# Designing a nanobody against a DUF6911 family protein

The target was a DUF6911 family protein from Neisseriaceae, and the sequence used may represent just one domain of it. Its binding site lay mostly on β-strands, which presented aromatic and aliphatic side chains, several glycines and some charged groups.

Target sequence: MKNLNFGGYGILDSNERVQFPHFINPTREIIDEIVSKTVEYNRGLIGISINPEPDIGIFQLTVEYDSGNYLPLLSMYLDDGDTDIKNWIEPKNKGKNIDIGGYFYPCEFTTKNLQVIKNLLITFIEDSNLLIHIMK

Starting nanobody (VHH): QVQLQESGGGLVQSGGSLRLSCAASRNILELSATGWYRQAPGNQRELVASIAGSGYKYYVDSVKGRFTISRDIAENTVYLQMNSLNPEDTAVYYCKGDLRTIFTDDDYWGKGTQVTVSS

This is the structural model for those sequences.
Amino acid sequence: MKNLNFGGYGILDSNERVQFPHFINPTREIIDEIVSKTVEYNRGLIGISINPEPDIGIFQLTVEYDSGNYLPLLSMYLDDGDTDIKNWIEPKNKGKNIDIGGYFYPCEFTTKNLQVIKNLLITFIEDSNLLIHIMK
Amino acid sequence: QVQLQESGGGLVQSGGSLRLSCAASRNILELSATGWYRQAPGNQRELVASIAGSGYKYYVDSVKGRFTISRDIAENTVYLQMNSLNPEDTAVYYCKGDLRTIFTDDDYWGKGTQVTVSS
């Protein structure tokens, strides 16, 4: 039996860390509420993981966020035991690197659109294999 | 807890090369990112290069083309190959790893390794 663990945290400008509640098998409404809550914070992370972790395939979707930029990362185990991570891709632009949580990424890996983030998380809970076609 | 241990520092002449290693006590793919920072006397510690869990690599402009970050996942080790060194590269080099999950946002630092580039 597999469960989906959903949660995350936000960090205020003061560097105070606020832990969000931990949800098992979240509803769409919980996803919407927590994603909307992230705008109250300077940076943080939210995500869904599969428990227990599978030996092969998708095991989590995390979204790091910083200053209104959201970086979704889809993690999966490969047949050979290695891990692959797929990114959200904004086509058309090769922008400057931006700082997400102290590390730099191409801006095309990020989005400011909360509806994109909500949709990715909802897709994870409803049919996570669709994310392989959406993310690169 | 993650333990990080640097090695490979030392004294080298200008134009020379060094390879720094950072051994991690657990699977480096569990880390959101790993990277190398450096601190020269009188300066703030600054990012030199990083590698995200996805494999995406970033370099500060002053080292592009001369430094290469890499990792060996099986050995849980991150490397910094430093070529064409000059005296401005003299600093203590630190390995950093970040562990970020829905429960935690922790970072870990090695103790640093001295790199000295003589003219």
């Amino acid at each position: 039996m597999k469960n989906l663990n959903f949660g995350g945290y936000g960090i205020l400008d003061s560097n105070e860390r606020v832990q969000f509640p931990h949800f098992i098998n979240p509803t769409r409404e919980i996803i919407d509420e927590i994603v909307s809550k992230t705008v109250e914070y300077n940076r943080g992370l939210i995500g869904i993981s599969i428990n227990p972790e599978p030996d092969i395939g998708i095991f989590q979707l995390t979204v790091e966020y910083d200053s209104g930029n959201y970086l979704p990362l889809l993690s999966m185990y490969l047949d050979d035991g290695d891990t692959d991570i797929k990114n959200w891709i904004e086509p058309k632009n090769k922008g400057k690197n931006i700082d997400i949580g102290g590390y730099f990424y191409p801006c095309e890996f990020t989005t400011k659109n909360l509806q994109v983030i909500k949709n990715l998380l909802i897709t994870f809970i409803e049919d996570s294999n669709l994310l392989i076609h959406i993310m690169k | 807890q993650v333990q990080l241990q640097e090695s490979g520092g030392g004294l080298v002449q200008s134009g020379g090369s060094l390879r720094l290693s950072c051994a991690a006590s657990r699977n480096i793919l569990e880390l959101s990112a790993t990277g190398w920072y450096r601190q020269a006397p009188g300066n703030q510690r600054e990012l030199v290069a990083s590698i995200a869990g996805s494999g995406y690599k970033y370099y500060v402009d002053s080292v592009k083309g001369r430094f290469t970050i890499s990792r060996d996942i099986a050995e849980n080790t991150v490397y910094l190959q430093m070529n064409s060194l000059n005296p401005e590269d003299t600093a203590v080099y630190y390995c950093k790893g970040d562990l970020r999950t829905i429960f935690t946002d922790d970072d870990y630092w090695g103790k640093g390794t001295q790199v000295t580039v003589s003219s």

Residues were numbered sequentially along each chain, not by an antibody scheme. All structures and outcomes were computational predictions, not experimental measurements.

In the starting model, the nanobody's CDR1, CDR2 and framework met the target around I85 and the stretch from Y103 to P106, while CDR3 reached the strands bearing target G7, Y9, R17 and Q19. Each variant was made from the best design so far, called the parent, and compared with it.

## 1. L29I/K96N/I102Q

The variant L29I/K96N/I102Q scored far below the starting design. In the parent, L29 of CDR1 rested against target T83, and K96 of CDR3 grazed target Y103. I102, also in CDR3, lay over target N5, G7 and G47, its backbone hydrogen-bonded to target Q19. Glycines leave a strand's surface exposed, and a polar glutamine may have covered it less well than isoleucine. However, the variant could not be placed reliably on the target, and no single mutation could be blamed.

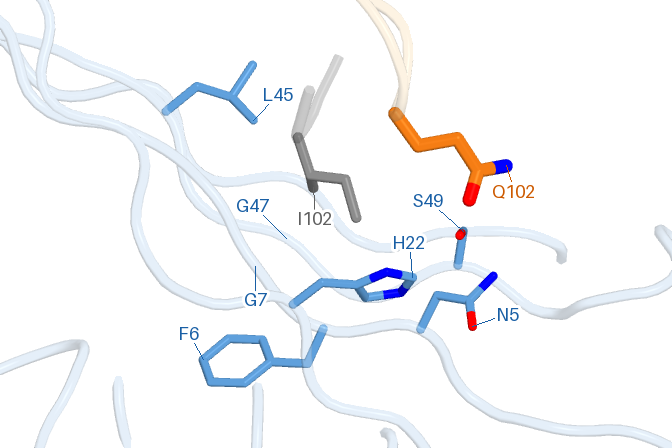
I102Q is shown near target N5, G7 and G47 with the variant laid onto the parent's pose, the old side chain in gray, the new one in orange and target residues in blue. Each close-up shows one of several predicted models, with close polar atoms joined by dashes; a bond that most other predictions lack is treated as absent in the text.

## 2. Y56T

Y56T, in CDR2, was predicted to diminish binding. The tyrosine had hydrogen-bonded to target N97 and lain against target Y105 and P106, whereas threonine kept only the contact with P106. A short side chain apparently could not replace the reach and flat surface of the ring.

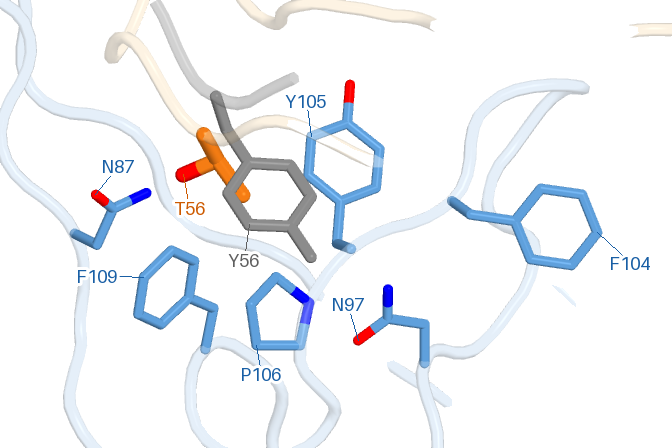
Y56T is shown with target N97, Y105 and P106.

## 3. A52Y/R100P/D105S

The calculation strongly disfavored A52Y/R100P/D105S and found no dependable binding pose. A52 of CDR2 had sat against target Y105, where a tyrosine might not fit. In CDR3, R100 had formed a salt bridge with target E64 and a hydrogen bond to the backbone of target G101, although it lay near the like-charged target R43. D105 had paired with that arginine and hydrogen-bonded to target Y9. Crowding, lost charges or proline's constraint on the loop could each have contributed.

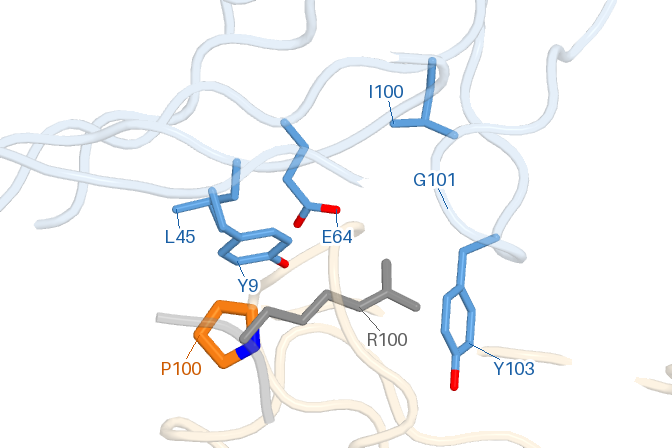
R100P is shown near target E64, G101 and Y103, with the variant laid onto the parent's pose.

## 4. G53Y/R100L/T101I

G53Y/R100L/T101I scored far below the parent. G53 of CDR2 had only brushed target I85, as T101 of CDR3 had brushed target Y9 and L45. Larger side chains could in principle fill such gaps, but no reliable complex emerged. Leucine could not reproduce the salt bridge of R100, and replacing a glycine may have strained CDR2.

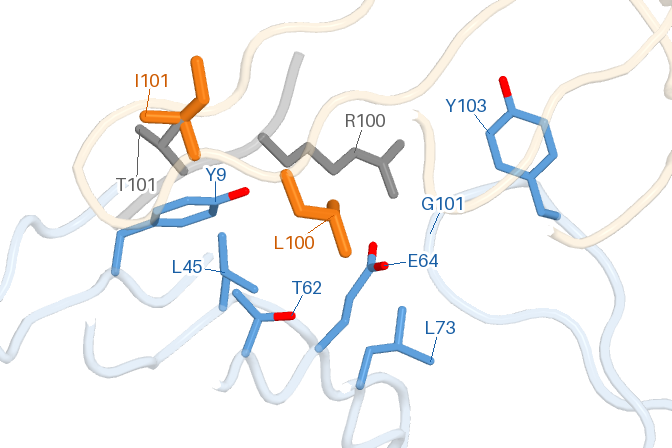
R100L and T101I are shown with target Y9, L45, E64 and G101.

## 5. T104V

T104V scored level with the parent and was not retained. Threonine and valine have similar shapes, and both made only glancing contact with target Y9 and R17 from this CDR3 position. The nanobody's I102 gained a contact with target G8, without evident benefit. The threonine hydroxyl thus seemed dispensable.

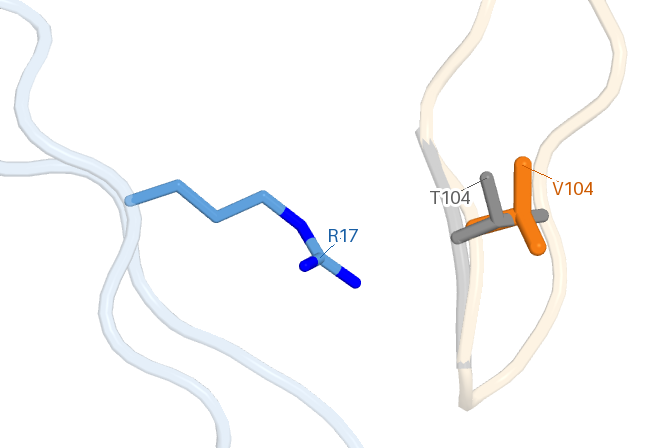
T104V is shown beside target R17.

## 6. D105L

The CDR3 mutation D105L was disfavored by the calculation. Leucine stayed against target Y9 and reached target I11, but gave up the aspartate's hydrogen bond to Y9 and its salt bridge with target R43. The added hydrophobic contact apparently did not make up for those losses, or the bulkier side chain fitted poorly.

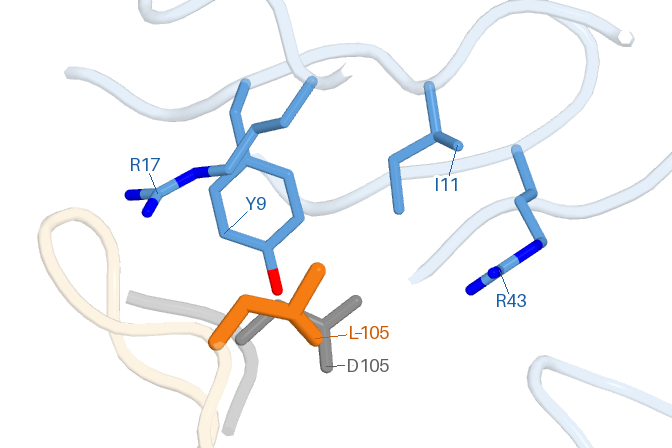
D105L is shown with target Y9, I11, R17 and R43.

## 7. S54R/Y56L/R100A

S54R/Y56L/R100A was predicted to diminish binding sharply, and its position on the target was uncertain. In CDR2, a charged arginine replaced a serine that had touched the hydrophobic target I85, and Y56 lost the ring that had lain against target Y105 and P106. In CDR3, alanine could not make the polar contacts of R100. Every replacement of R100 had now accompanied a large drop, though always alongside other mutations.

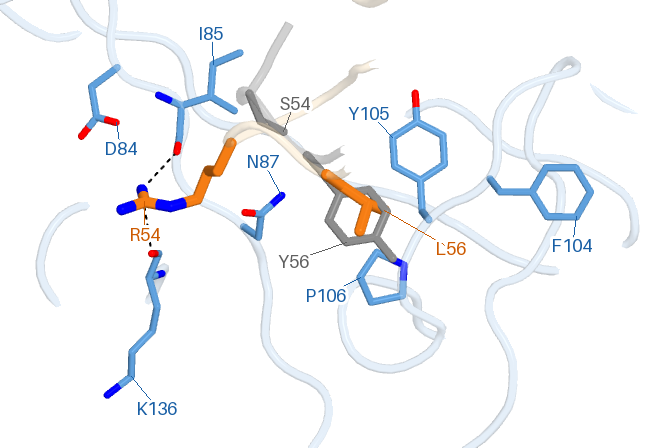
S54R and Y56L are shown with target I85, Y105 and P106.

## 8. L29R/T104V/D105A

L29R/T104V/D105A scored above the starting design and became the new parent. In CDR1, R29 exchanged the leucine's contact with target T83 for one with target Y77 and a hydrogen bond to the backbone of target G81. In CDR3, V104 still only skimmed the target, while A105 touched target Y9 without the aspartate's hydrogen bond or salt bridge.

Those polar contacts were therefore not essential. Since T104V alone had been neutral, the gain probably came from the arginine's reach, the alanine's small size, or both.

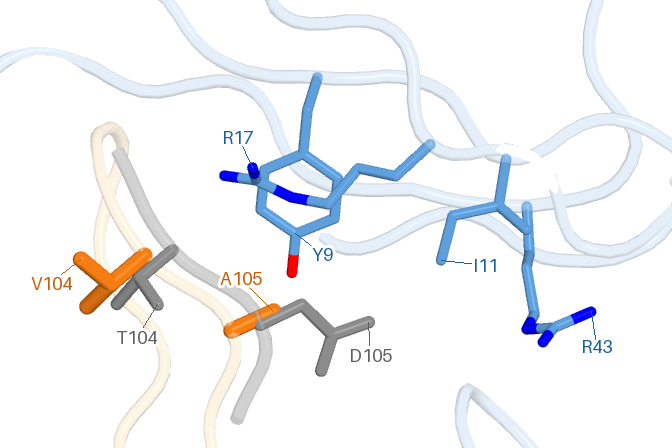
D105A and T104V are shown with target Y9, I11, R17 and R43.

## 9. D98L/I102R

The CDR3 pair D98L/I102R scored far below the parent. L98 still touched target Y103 but could not hydrogen-bond to it as the aspartate had. R102 made no lasting contact, forfeiting both the isoleucine's fit over target G7 and G47 and the backbone hydrogen bond to target Q19. The nanobody's Y58 and F103 also lost contact with target N97 and H22, respectively. A long, charged side chain probably suited the glycine patch poorly, although the lost hydrogen bond at position 98 may have mattered too.

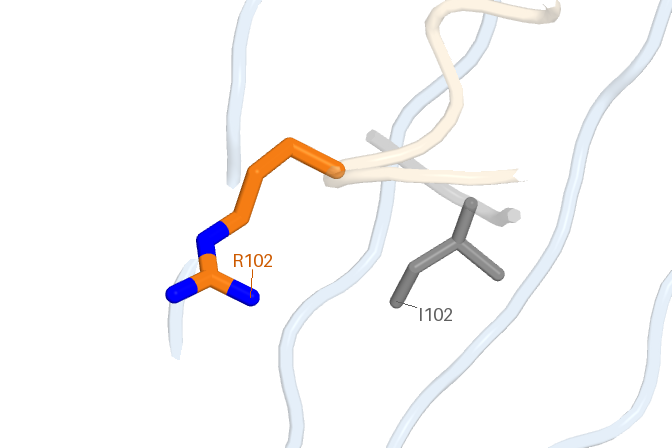
I102R is shown with the parent laid onto the new pose, with no target residue close enough to be drawn.

## 10. S54F

S54F was predicted to boost binding and was carried forward. From this CDR2 position, serine had touched only target I85, but phenylalanine also reached target L73, Y105 and F109. The ring apparently filled a hydrophobic patch that the small polar side chain had left uncovered.

Other contacts shifted with it. The nanobody's Y56 traded target F104 for F109, and R29 left target Y77 and G81 to hydrogen-bond with the backbone of target T83.

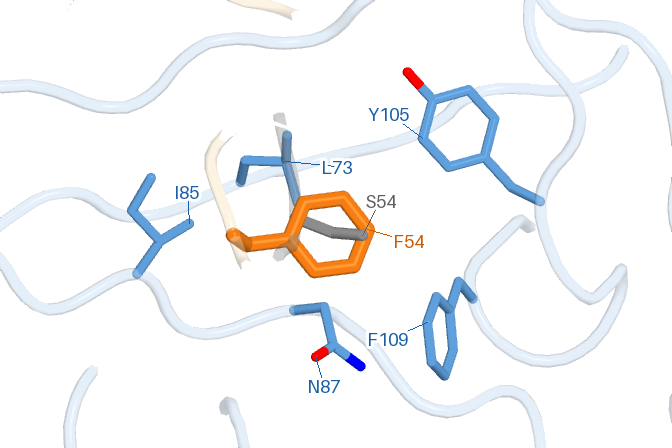
S54F is shown with target L73, I85, N87, Y105 and F109.

## 11. A33V/I102L/F103W

The calculation favored A33V/I102L/F103W, which became the parent. V33 of CDR1 kept the alanine's contact with target Y103. In CDR3, L102 no longer touched target N5 but still covered target G7 and G47, and W103 added G7 to the phenylalanine's contact with target H22. The backbone hydrogen bonds to target Q19 and R17 survived, while the nanobody's A52 lost contact with target Y105. Modest changes among hydrophobic side chains may have improved the fit, but their separate contributions were unresolved.

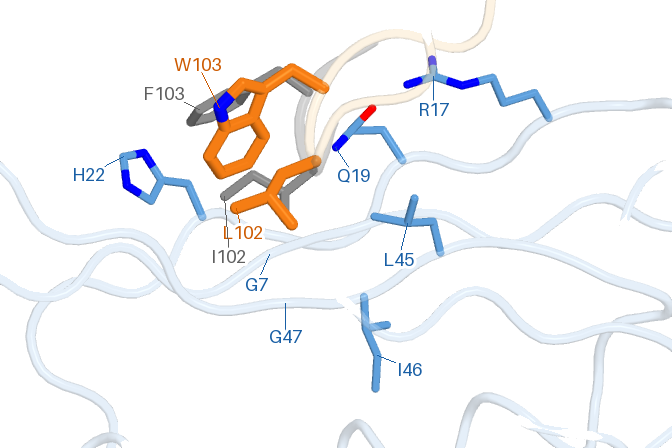
I102L and F103W are shown with target G7, R17, Q19, H22 and G47.

## 12. F54Y/D98E/L102Y

F54Y/D98E/L102Y was heavily disfavored by the calculation, and no trustworthy pose was obtained. Y54 added a hydroxyl to the ring that had nestled against target L73, I85, N87, Y105 and F109. E98 lengthened the side chain that had hydrogen-bonded to target Y103, and Y102 put a large ring where leucine had covered target G7 and G47. Any of these might have overfilled a close-fitting site, even though two were conservative substitutions.

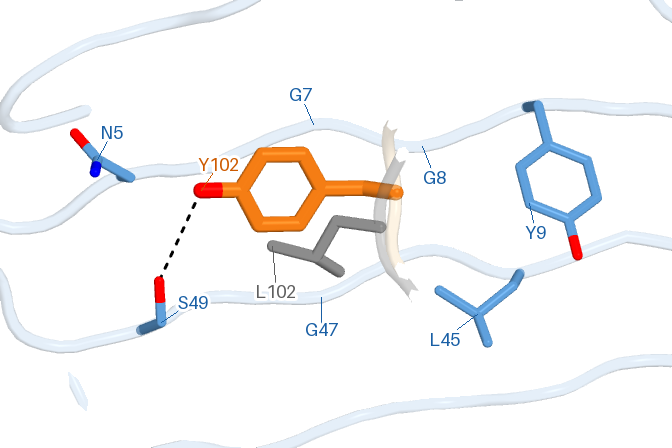
L102Y is shown with target N5, G7, L45 and G47.

## 13. S32N/T34V

S32N/T34V scored above the parent and replaced it. Neither CDR1 position made a steady contact with the target before or after mutation. Elsewhere, the framework residue Y37 gained a hydrogen bond to target Y103, and R100 stopped resting against target G101. The mutations may have subtly repositioned the binding surface, but their own contacts did not explain the gain.

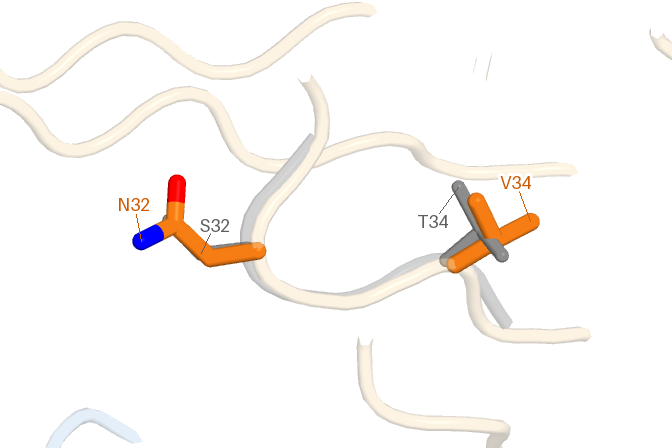
S32N and T34V are shown, with no target residue close enough to be drawn.

## 14. F54S/L102I/A105D

F54S/L102I/A105D, which restored three starting residues, was predicted to diminish binding greatly. S54 kept only target I85 from the phenylalanine's patch. I102 regained target N5, and D105 recovered its hydrogen bond to target Y9 but not its salt bridge. The nanobody's R29 lost a salt bridge it had acquired with target D82, and W103 lost contact with target G7. Because S54F alone had helped, removing that ring probably explained part of the drop.

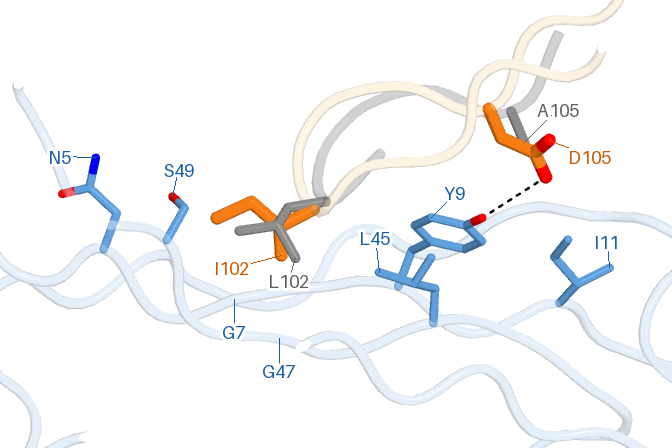
L102I and A105D are shown with target N5, G7, Y9 and G47.

## 15. V33I

V33I scored below the parent. Both side chains at this CDR1 position lay against target Y103, so the contacts offered no clear explanation. Since alanine and valine had each been accommodated, isoleucine's extra carbon may have exceeded the available space.

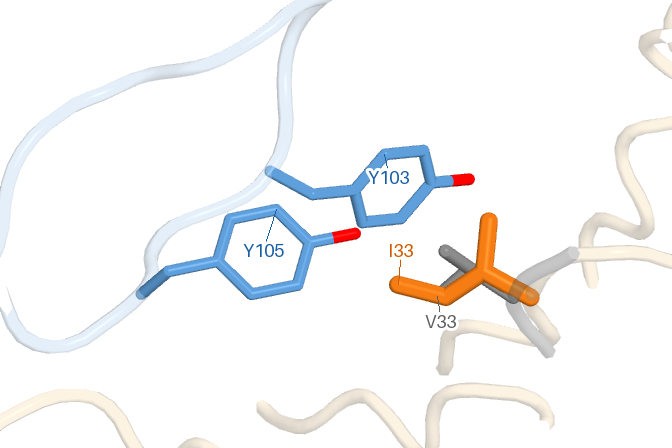
V33I is shown with target Y103 and Y105.

## 16. V33Y/Y56F/T101V

The calculation strongly disfavored V33Y/Y56F/T101V and could not settle on a bound arrangement. Y56F removed the hydroxyl from a CDR2 ring that had contacted target Y105, P106 and F109, and T101V removed one from a CDR3 residue at the margin of target Y9 and L45. V33Y placed a large ring beside target Y103. Crowding there would agree with the result for V33I, although the other mutations could not be excluded.

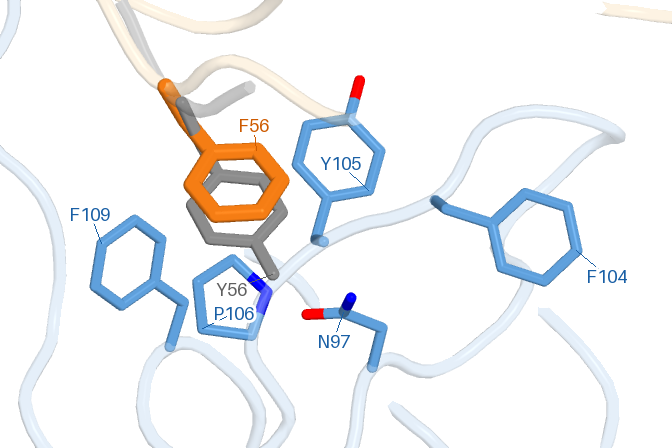
Y56F is shown with target N97, Y105, P106 and F109.

## The best design and what the target favored

Variant 13 was the best design overall. It scored far above the start, had a confidently predicted interface, and carried L29R/S32N/A33V/T34V/S54F/I102L/F103W/T104V/D105A.

Final sequence: QVQLQESGGGLVQSGGSLRLSCAASRNIRELNVVGWYRQAPGNQRELVASIAGFGYKYYVDSVKGRFTISRDIAENTVYLQMNSLNPEDTAVYYCKGDLRTLWVADDYWGKGTQVTVSS

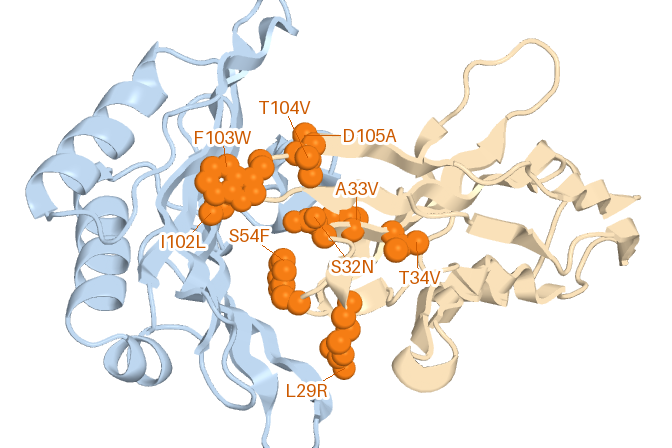
The final complex is shown with the target in pale blue, the nanobody in pale orange and the side chains that differ from the start as orange spheres.

The predictions favored aromatic side chains in CDR2, where single mutations supported both phenylalanine 54 against target L73, I85, Y105 and F109 and tyrosine 56 against target Y105 and P106. The nanobody's L47 and Y58 covered target F104. Target Y103 was best served by a compact valine at position 33, contact from S50, and hydrogen bonds from Y37 and D98.

In CDR3, the favored designs laid an aliphatic side chain at position 102 over target G7 and G47 and a large aromatic one at 103 against target H22, preserving the backbone hydrogen bonds to target Q19 and R17. Alanine sufficed at 105, and position 104 accepted threonine or valine. In CDR1, arginine 29 paired with target D82 and the backbone of target T83.

The calculations argued against enlarging position 33 beyond valine, shrinking the rings at 54 or 56, and placing leucine at 105. Polar, charged or aromatic residues at 102 and replacements of D98 or R100 also appeared best avoided, though each was tested only in combination with other mutations.